# Teaching an Antibody to Read a Charged Helical Surface

The target was a restriction endonuclease domain-containing protein from unclassified Cyanobacteriota, and the sequence used may be only one domain of it. The binder was an antibody Fv, a heavy and a light variable domain.

Target: MIPENLLNQAARWGFRYEVDKCGMTSIYSNNPDDRWKLELVSDRWILKINEIPQINFVSTEALQFLERQWLQNKTNNSGETDTE

Starting antibody: VH: EVQLQESGPSLVKPSQTLSLTCSVTGDSVTRTEWSWIRKFPGNKLEYMGYINERGSTAYHPSLKSRISITRDTSKNQYYLQLNSVTTEDTATYYCARYLLEYWGQGTSVTVSS VL: DIVLTQSPATLSVTPGDSVSLSCRASQSVGINLHWYQQKSHESPRLLIKYASILQSGIPSRFSGSGSGTDFTLSINSVETEDFGMYFCQQDNSWPYTFGGGTKLEIK

This is the structural model for those sequences.
């Protein structure tokens, strides 16, 4: 999939992304306890934790990572707001 | 393992209210989105609506005046109410969890005099 | 409402044939297009999510491709258990909609 498709989906899930002065694209967690980001380098998404590269994802793997994060966030939010 | 099971009447008279229950095990109805989908005779599928993790609902525009989706978190169930049914509401009704990777077995509902 | 048009309506094949099923959206859905299989007397089963991601437990002979408006589900070497209905579904825009389905049947 092309990077624009991944970014659009990430935005729909509520993730923040940035394109810096050099054209570098990064996706960040909205959860302040998370220390990960995804950084686009050529045709790969590099998962970094505390700025240390961990995994080189192809686009579909990066999407699945974001989906898992999004689902975890939904679980946490719903438990906090709907139940007594 | 997540499991969903529909229950309710198989026959409803025109103008009455169709009420269905989805019982969920292996997950909480306060997580993600929980949907009602129906399949008409002739294999046409319709996404009727859902209730999300916050208890907010979305309904198909054609049903909005007649449909209600609610939940009971203590029973881990969610419900479909469809008012003023006609024979055009005859269908198999499914409950499902977002992204529709888990479906109930479906329940056949006939609307007939 | 986004209309999903599936073609062909019916596809008659012999086991071992390779086939492609089409889904066309009336406006762009990005990658928010999912594929389901439904056999007689069963609930739908998710095959492919986000146009191209194979769901866990689905045989690798299934694959999906496309983005925007044109999508394809491919089955390499159809098995006897693959016969049934196939539906595409979009969740890009509310209301979420399904295609009319393609029936895959034995020739």

The site was mostly helical. Target Asn5, Gln9, Arg12, Trp13, Leu63, Glu67, Trp70, Leu71 and Lys74 offered a mix of amides, charges and greasy or aromatic surface, and a loop around Ser78 to Asp82 added acidic groups. In the starting model, the light chain covered the region from Met1 to Glu67, while the heavy chain sat over Trp70, Lys74 and the acidic loop.

Every structure and outcome below was computed from models of the interface, not measured in an experiment. Residues are numbered sequentially along each chain. Each candidate was compared with the parent sequence, meaning the best design up to that point.

## 1. Light K49N

This candidate replaced Lys49, a light-chain framework residue beside CDR-L2, with asparagine. It underperformed the parent sequence in silico by a wide margin, so the parent stayed as it was. Lys49 had formed a salt bridge with target Glu67. The model could not place Asn49 reliably, so its new contacts are unknown. The likely problem is charge: asparagine is polar but neutral, and cannot form a salt bridge with an acid.

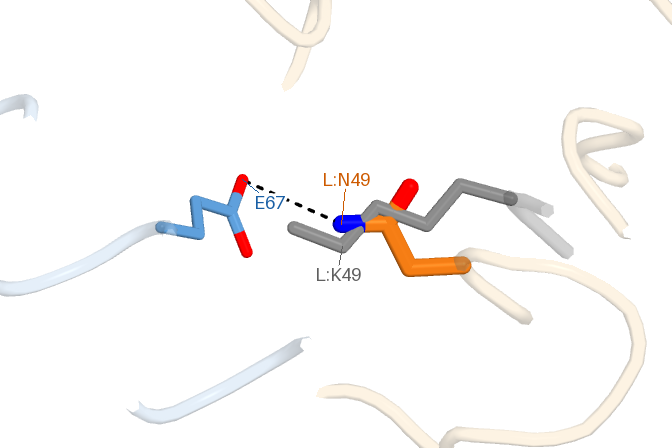
Light K49N, shown with target Glu67; the old side chain is gray, the new one orange and the target blue. Throughout, dashed lines are the polar contacts of just the one model drawn; the text follows the consensus of the predictions, so the two can differ.

## 2. Heavy E33Y

Here Glu33, in CDR-H1 of the heavy chain, became tyrosine. The mutation underperformed badly in silico and was not kept. Glu33 had paired its negative charge with the positive charge of target Lys74. Tyrosine brought an aromatic ring but no charge, and the variant's pose was too uncertain to show what it touched. Losing an acid opposite a lysine probably cost more than the ring could return.

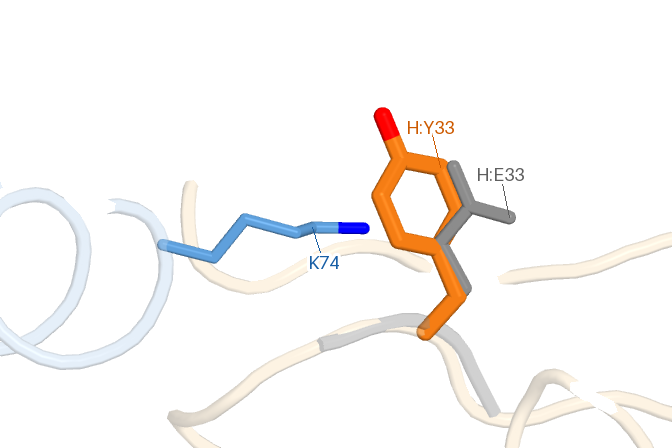
Heavy E33Y, laid onto the earlier design's pose, with target Lys74.

## 3. Heavy E101D

Glu101, in CDR-H3 of the heavy chain, was shortened to aspartate, which kept the negative charge but removed one carbon from the side chain. The candidate outperformed the parent sequence in silico and became the new parent. Neither the old residue nor the new one had a steady contact with the target, so the modelled interface does not explain the gain.

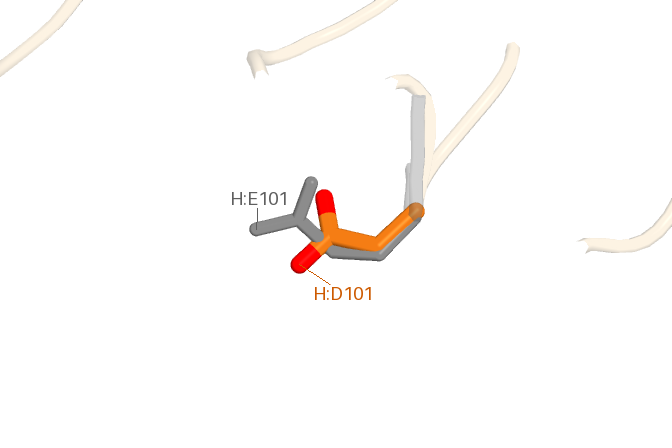
Heavy E101D, with no target residue close enough to be drawn.

## 4. Heavy R31I

Arg31 of CDR-H1 in the heavy chain was changed to isoleucine. This underperformed in silico, plainly though not drastically, and the parent was retained. Both side chains packed against target Thr75, so the listed contact survived the swap. What disappeared was arginine's positive charge, but no charged partner was seen for it in the model, and the reason for the loss remains open.

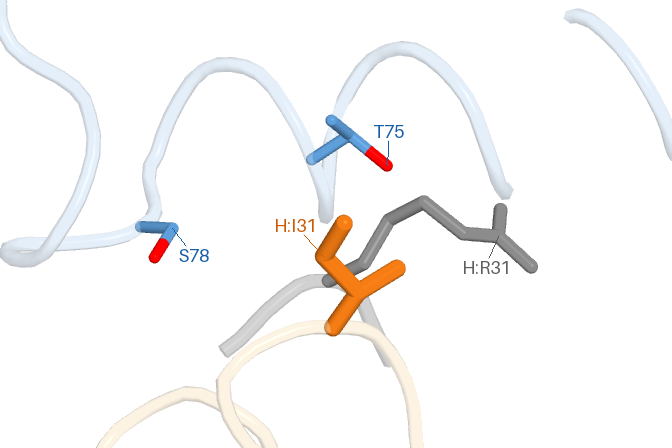
Heavy R31I, with target Thr75 and Ser78.

## 5. Light S52T

In CDR-L2 of the light chain, Ser52 became threonine, a change that added a single methyl group and kept the hydroxyl. Even so, the candidate underperformed the parent in silico and was set aside. Ser52 had made no steady contact with the target, and Thr52 could not be placed with confidence. The contacts therefore offer no explanation.

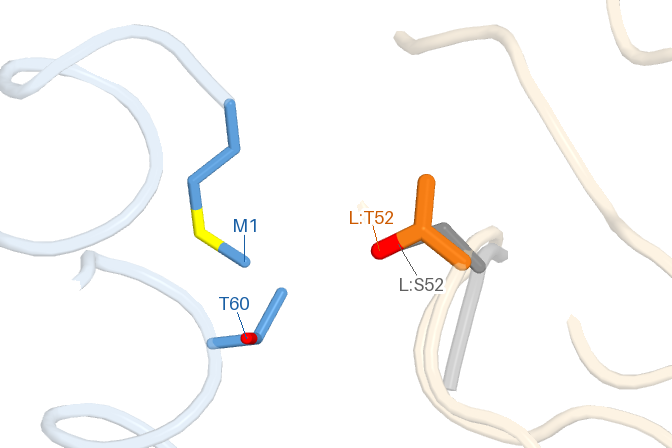
Light S52T, with target Met1 and Thr60.

## 6. Light N92L

Asn92, in CDR-L3 of the light chain, was exchanged for leucine. In silico the candidate fell far short of the parent sequence, which was left unchanged. Asn92 had been hydrogen-bonded to target Arg12 through both its backbone and its side chain. The leucine model gave no trustworthy pose, but leucine's side chain cannot hydrogen-bond at all. A greasy group facing a charged arginine is probably a poor match.

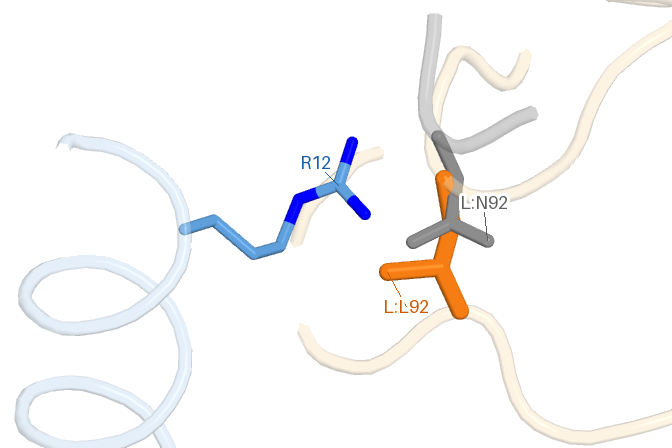
Light N92L, with target Arg12.

## 7. Light Y50F

This mutation turned Tyr50, in CDR-L2 of the light chain, into phenylalanine, keeping the aromatic ring and removing only the hydroxyl. The candidate underperformed by a wide margin in silico, and Tyr50 was kept. Tyr50 had packed on target Trp13, Leu63 and Glu67 and had also hydrogen-bonded to Glu67. No dependable pose emerged for Phe50, yet the chemistry is simple: without the hydroxyl, the side chain could not make that hydrogen bond, which suggests the polar contact mattered.

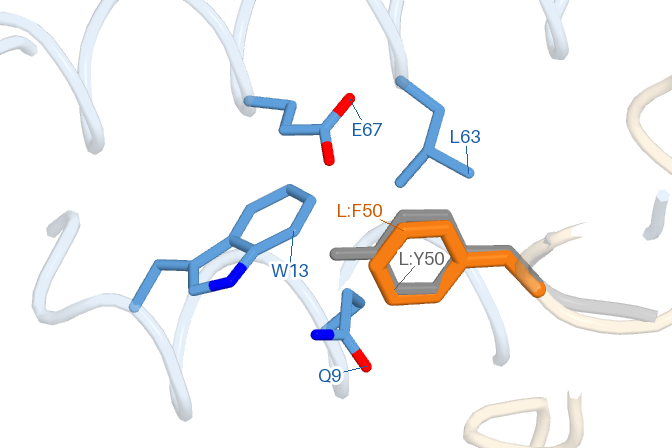
Light Y50F, laid onto the earlier design's pose, with target Gln9, Trp13, Leu63 and Glu67.

## 8. Light N32T

Asn32 of CDR-L1 in the light chain was replaced by threonine. The prediction was much worse than for the parent sequence, so the mutation was dropped. Asn32 had hydrogen-bonded to target Gln9. Threonine can also form hydrogen bonds, but its side chain is shorter and carries a hydroxyl instead of an amide. That may have left it poorly suited to Gln9, although the variant's uncertain pose prevents a direct check.

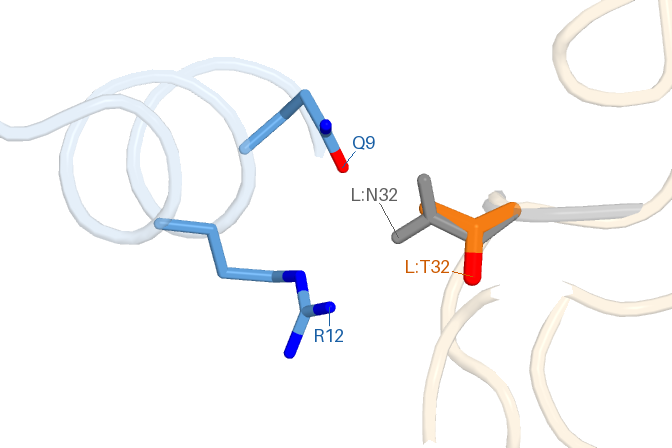
Light N32T, laid onto the earlier design's pose, with target Gln9 and Arg12.

## 9. Light I31T

Next door in CDR-L1 of the light chain, Ile31 was also changed to threonine. This candidate underperformed strongly in silico, and isoleucine remained in the parent. Ile31 had packed on target Asn5, Gln9 and Leu63. Threonine is smaller and more polar, so it probably offered less greasy surface, particularly to Leu63. The variant itself was not modelled confidently enough to say which contacts survived.

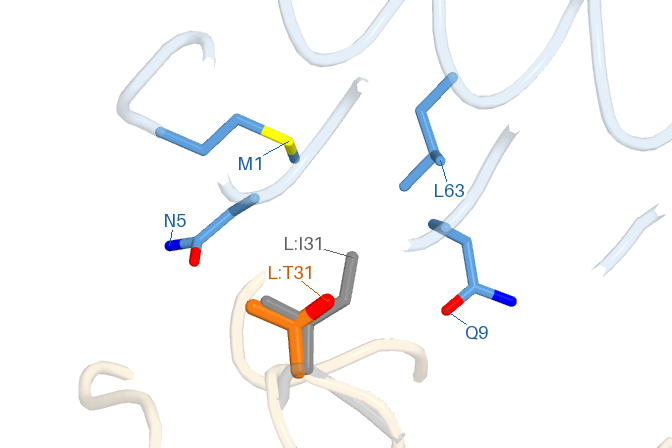
Light I31T, laid onto the earlier design's pose, with target Met1, Asn5, Gln9 and Leu63.

## 10. Heavy R31E and light K49R

Two mutations were made together: heavy Arg31 in CDR-H1 became glutamate, and light Lys49 in the framework became arginine. The pair underperformed by a wide margin in silico, and neither was carried forward. In the parent, Arg31 packed on target Thr75 and Lys49 formed a salt bridge with target Glu67. The first change reversed a charge, while the second preserved one on a larger side chain. With no reliable pose for either new residue, the damage cannot be assigned to one of them.

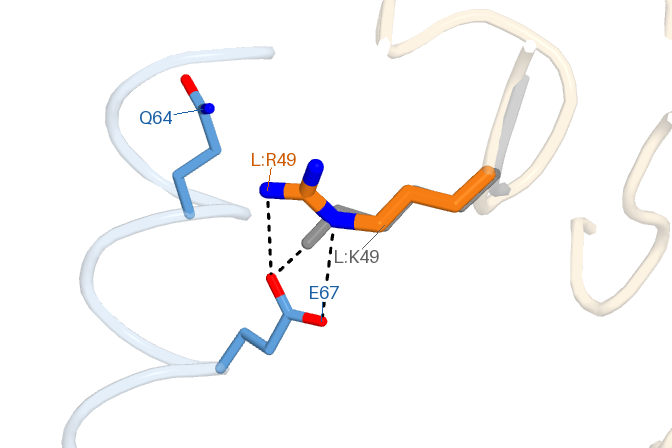
Light K49R, with target Gln64 and Glu67.

## 11. Light G30D and light N92E

This candidate carried two light-chain mutations, Gly30 to aspartate in CDR-L1 and Asn92 to glutamate in CDR-L3. Together they outperformed the parent sequence in silico, and both were carried forward. Gly30 had made no steady contact with the target; Asp30 hydrogen-bonded to target Asn5 and Asn8. At position 92, the hydrogen bonding of asparagine to target Arg12 gave way to a salt bridge from glutamate. An acid is a natural partner for arginine, but because the two mutations arrived together, their shares of the gain are unknown.

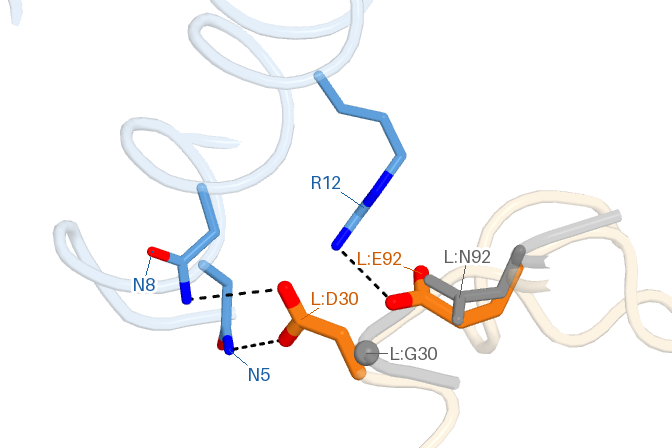
Light N92E and light G30D, with target Asn5, Asn8 and Arg12.

## 12. Heavy T32I

Thr32, in CDR-H1 of the heavy chain, became isoleucine. The candidate outperformed the parent in silico, and Ile32 joined the parent sequence. Both residues made only marginal contact with target Leu71 and Lys74, so the contacts changed little. Isoleucine's greasier side chain may suit the neighborhood of Leu71 better, but this is a tentative reading.

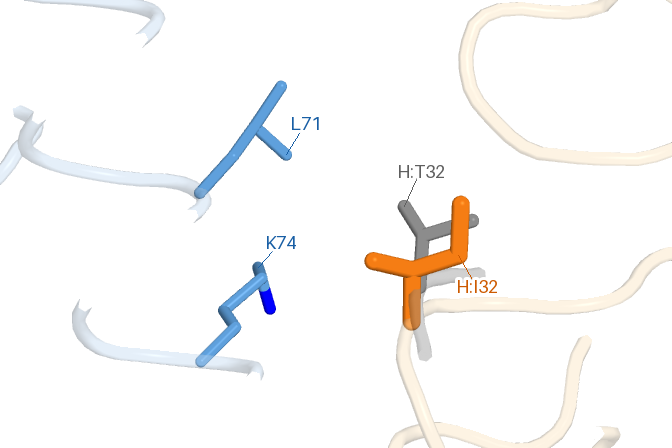
Heavy T32I, with target Leu71 and Lys74.

## 13. Heavy E33D and light Q55M

Two mutations were paired again: heavy Glu33 in CDR-H1 became aspartate, and light Gln55 in CDR-L2 became methionine. The combination outperformed the parent sequence in silico, so both changes were kept. Asp33 retained the salt bridge to target Lys74, as expected of a side chain with the same charge. Neither Gln55 nor Met55 had a steady contact with the target. Nothing here shows which mutation brought the improvement.

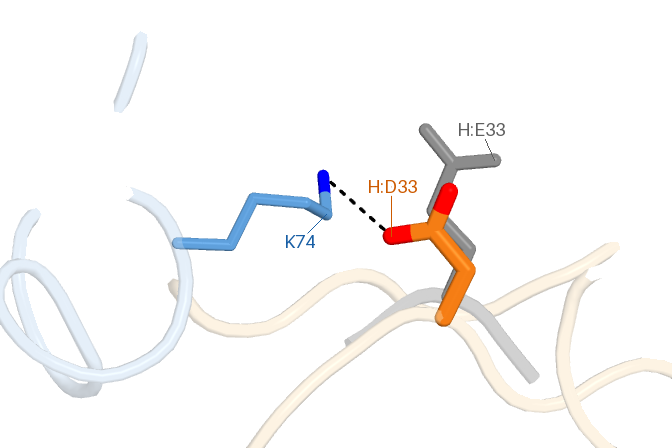
Heavy E33D, with target Lys74.

## 14. Heavy Y98V and light I53Y

This candidate combined heavy Tyr98 to valine in CDR-H3 with light Ile53 to tyrosine in CDR-L2. It underperformed far below the parent in silico, and both mutations were rejected. Tyr98 had packed on target Trp70 and Leu71, whereas Val98 made no steady contact. Ile53 had packed on target Thr60 and Gln64; Tyr53 packed on Gln64 and hydrogen-bonded to it, but lost Thr60. Elsewhere, heavy Glu53 no longer packed on target Ser78, and light Glu92 lost its backbone hydrogen bond to target Arg12. Losing the aromatic ring beside Trp70 is a plausible cause, though the pairing prevents a firm verdict.

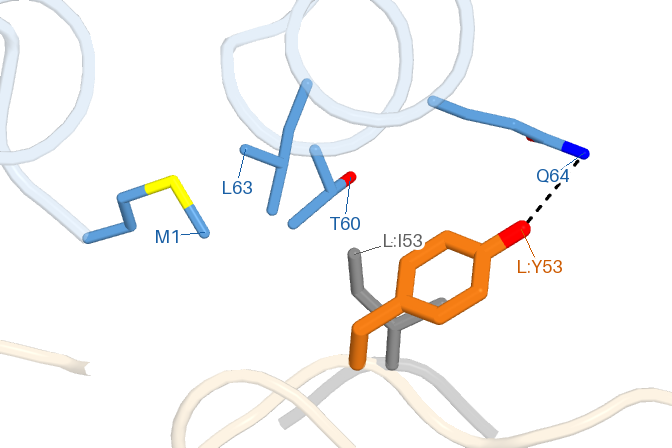
Light I53Y, with target Met1, Thr60, Leu63 and Gln64.

## 15. Heavy R54W

Arg54, in CDR-H2 of the heavy chain, was replaced by tryptophan. The result underperformed the parent sequence in silico, by a clear but not extreme margin, and arginine stayed. Arg54 had formed salt bridges with target Glu80 and Asp82 and packed on Thr81 and Asp82. Trp54 packed only on Glu80. The model also lost heavy Asp33's salt bridge to target Lys74 and heavy Glu53's packing on target Ser78. An uncharged ring probably could not replace a positive charge beside two acids.

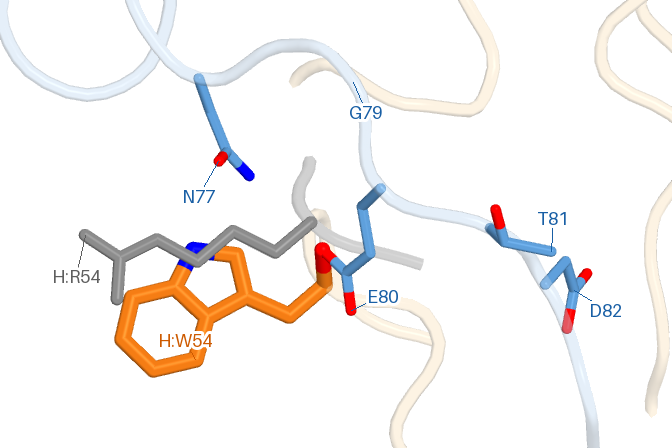
Heavy R54W, with target Asn77, Gly79, Glu80, Thr81 and Asp82.

## 16. Light Y50L

Light Tyr50 in CDR-L2 was mutated once more, this time to leucine. The candidate underperformed by a wide margin in silico, leaving the parent unchanged. Leu50 still packed on target Trp13 and Leu63, but the packing and hydrogen bond to target Glu67 were gone. Greasy contact alone was apparently insufficient, which agrees with the poor prediction for phenylalanine at this position.

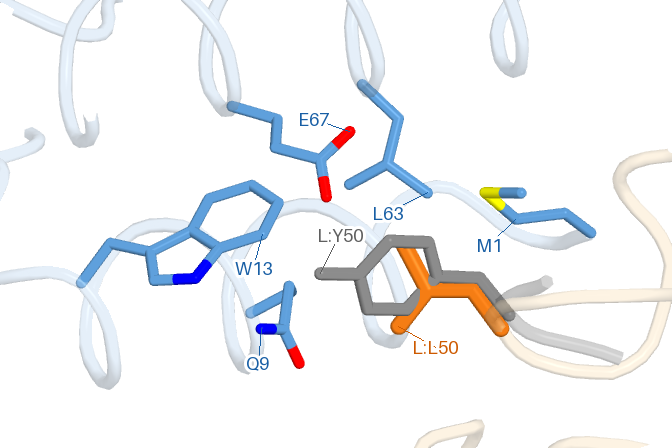
Light Y50L, with target Met1, Gln9, Trp13, Leu63 and Glu67.

## 17. Light N32K and light Y50L

Here the leucine at light position 50 was combined with lysine in place of light Asn32 in CDR-L1. The double mutant underperformed heavily in silico, and neither change was adopted. The parent's hydrogen bonds from Asn32 to target Gln9 and from Tyr50 to target Glu67 could not be traced in the variant, whose pose was unreliable. Since Y50L had already done badly alone, it probably accounts for at least part of the loss; the effect of lysine remains unresolved.

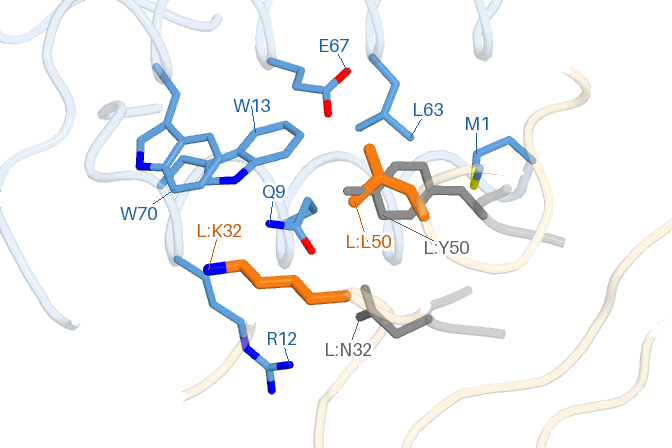
Light Y50L and light N32K, with target Gln9, Arg12, Trp13, Leu63, Glu67, Trp70 and Met1.

## The best design

The best design was the parent sequence that emerged from candidate 13. It carried heavy T32I, E33D and E101D, and light G30D, Q55M and N92E. It outperformed the starting antibody by a wide margin in silico, with moderate confidence in its predicted interface.

Best antibody: VH: EVQLQESGPSLVKPSQTLSLTCSVTGDSVTRIDWSWIRKFPGNKLEYMGYINERGSTAYHPSLKSRISITRDTSKNQYYLQLNSVTTEDTATYYCARYLLDYWGQGTSVTVSS VL: DIVLTQSPATLSVTPGDSVSLSCRASQSVDINLHWYQQKSHESPRLLIKYASILMSGIPSRFSGSGSGTDFTLSINSVETEDFGMYFCQQDESWPYTFGGGTKLEIK

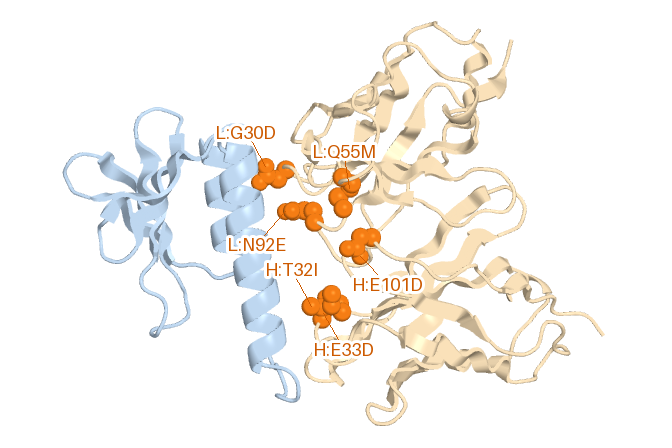
The whole final complex, with the target pale blue, the binder pale orange and the side chains that differ from the start as orange spheres.

## What this target wants from a binder

The predictions favored matching each patch of the target with its chemical complement. On the light chain, position 50 was the clearest case: tyrosine combined packing on target Trp13 and Leu63 with a hydrogen bond to Glu67, and neither phenylalanine nor leucine sufficed. Position 49 favored lysine opposite Glu67. Neutral asparagine did badly there, while arginine was tested only alongside another mutation. Position 32 favored asparagine facing Gln9, and position 31 favored a greasy isoleucine near Leu63. Opposite Arg12, position 92 favored a polar or acidic side chain over leucine; glutamate did well, though only together with aspartate at position 30.

On the heavy chain, position 33 called for an acid to pair with Lys74, and position 54 favored arginine beside Glu80 and Asp82. Tyrosine at position 98 supplied aromatic packing against Trp70 and Leu71, although its replacement was never tested alone. Arginine remained the better choice at position 31, for reasons the contacts do not settle.

The changes to avoid, according to these predictions, are those that remove a charge opposite a charged target residue, or strip the polar group from a side chain that both packs and hydrogen-bonds. Caution is also due away from the contacts: heavy E101D and light S52T both shifted the prediction without a contact to explain why.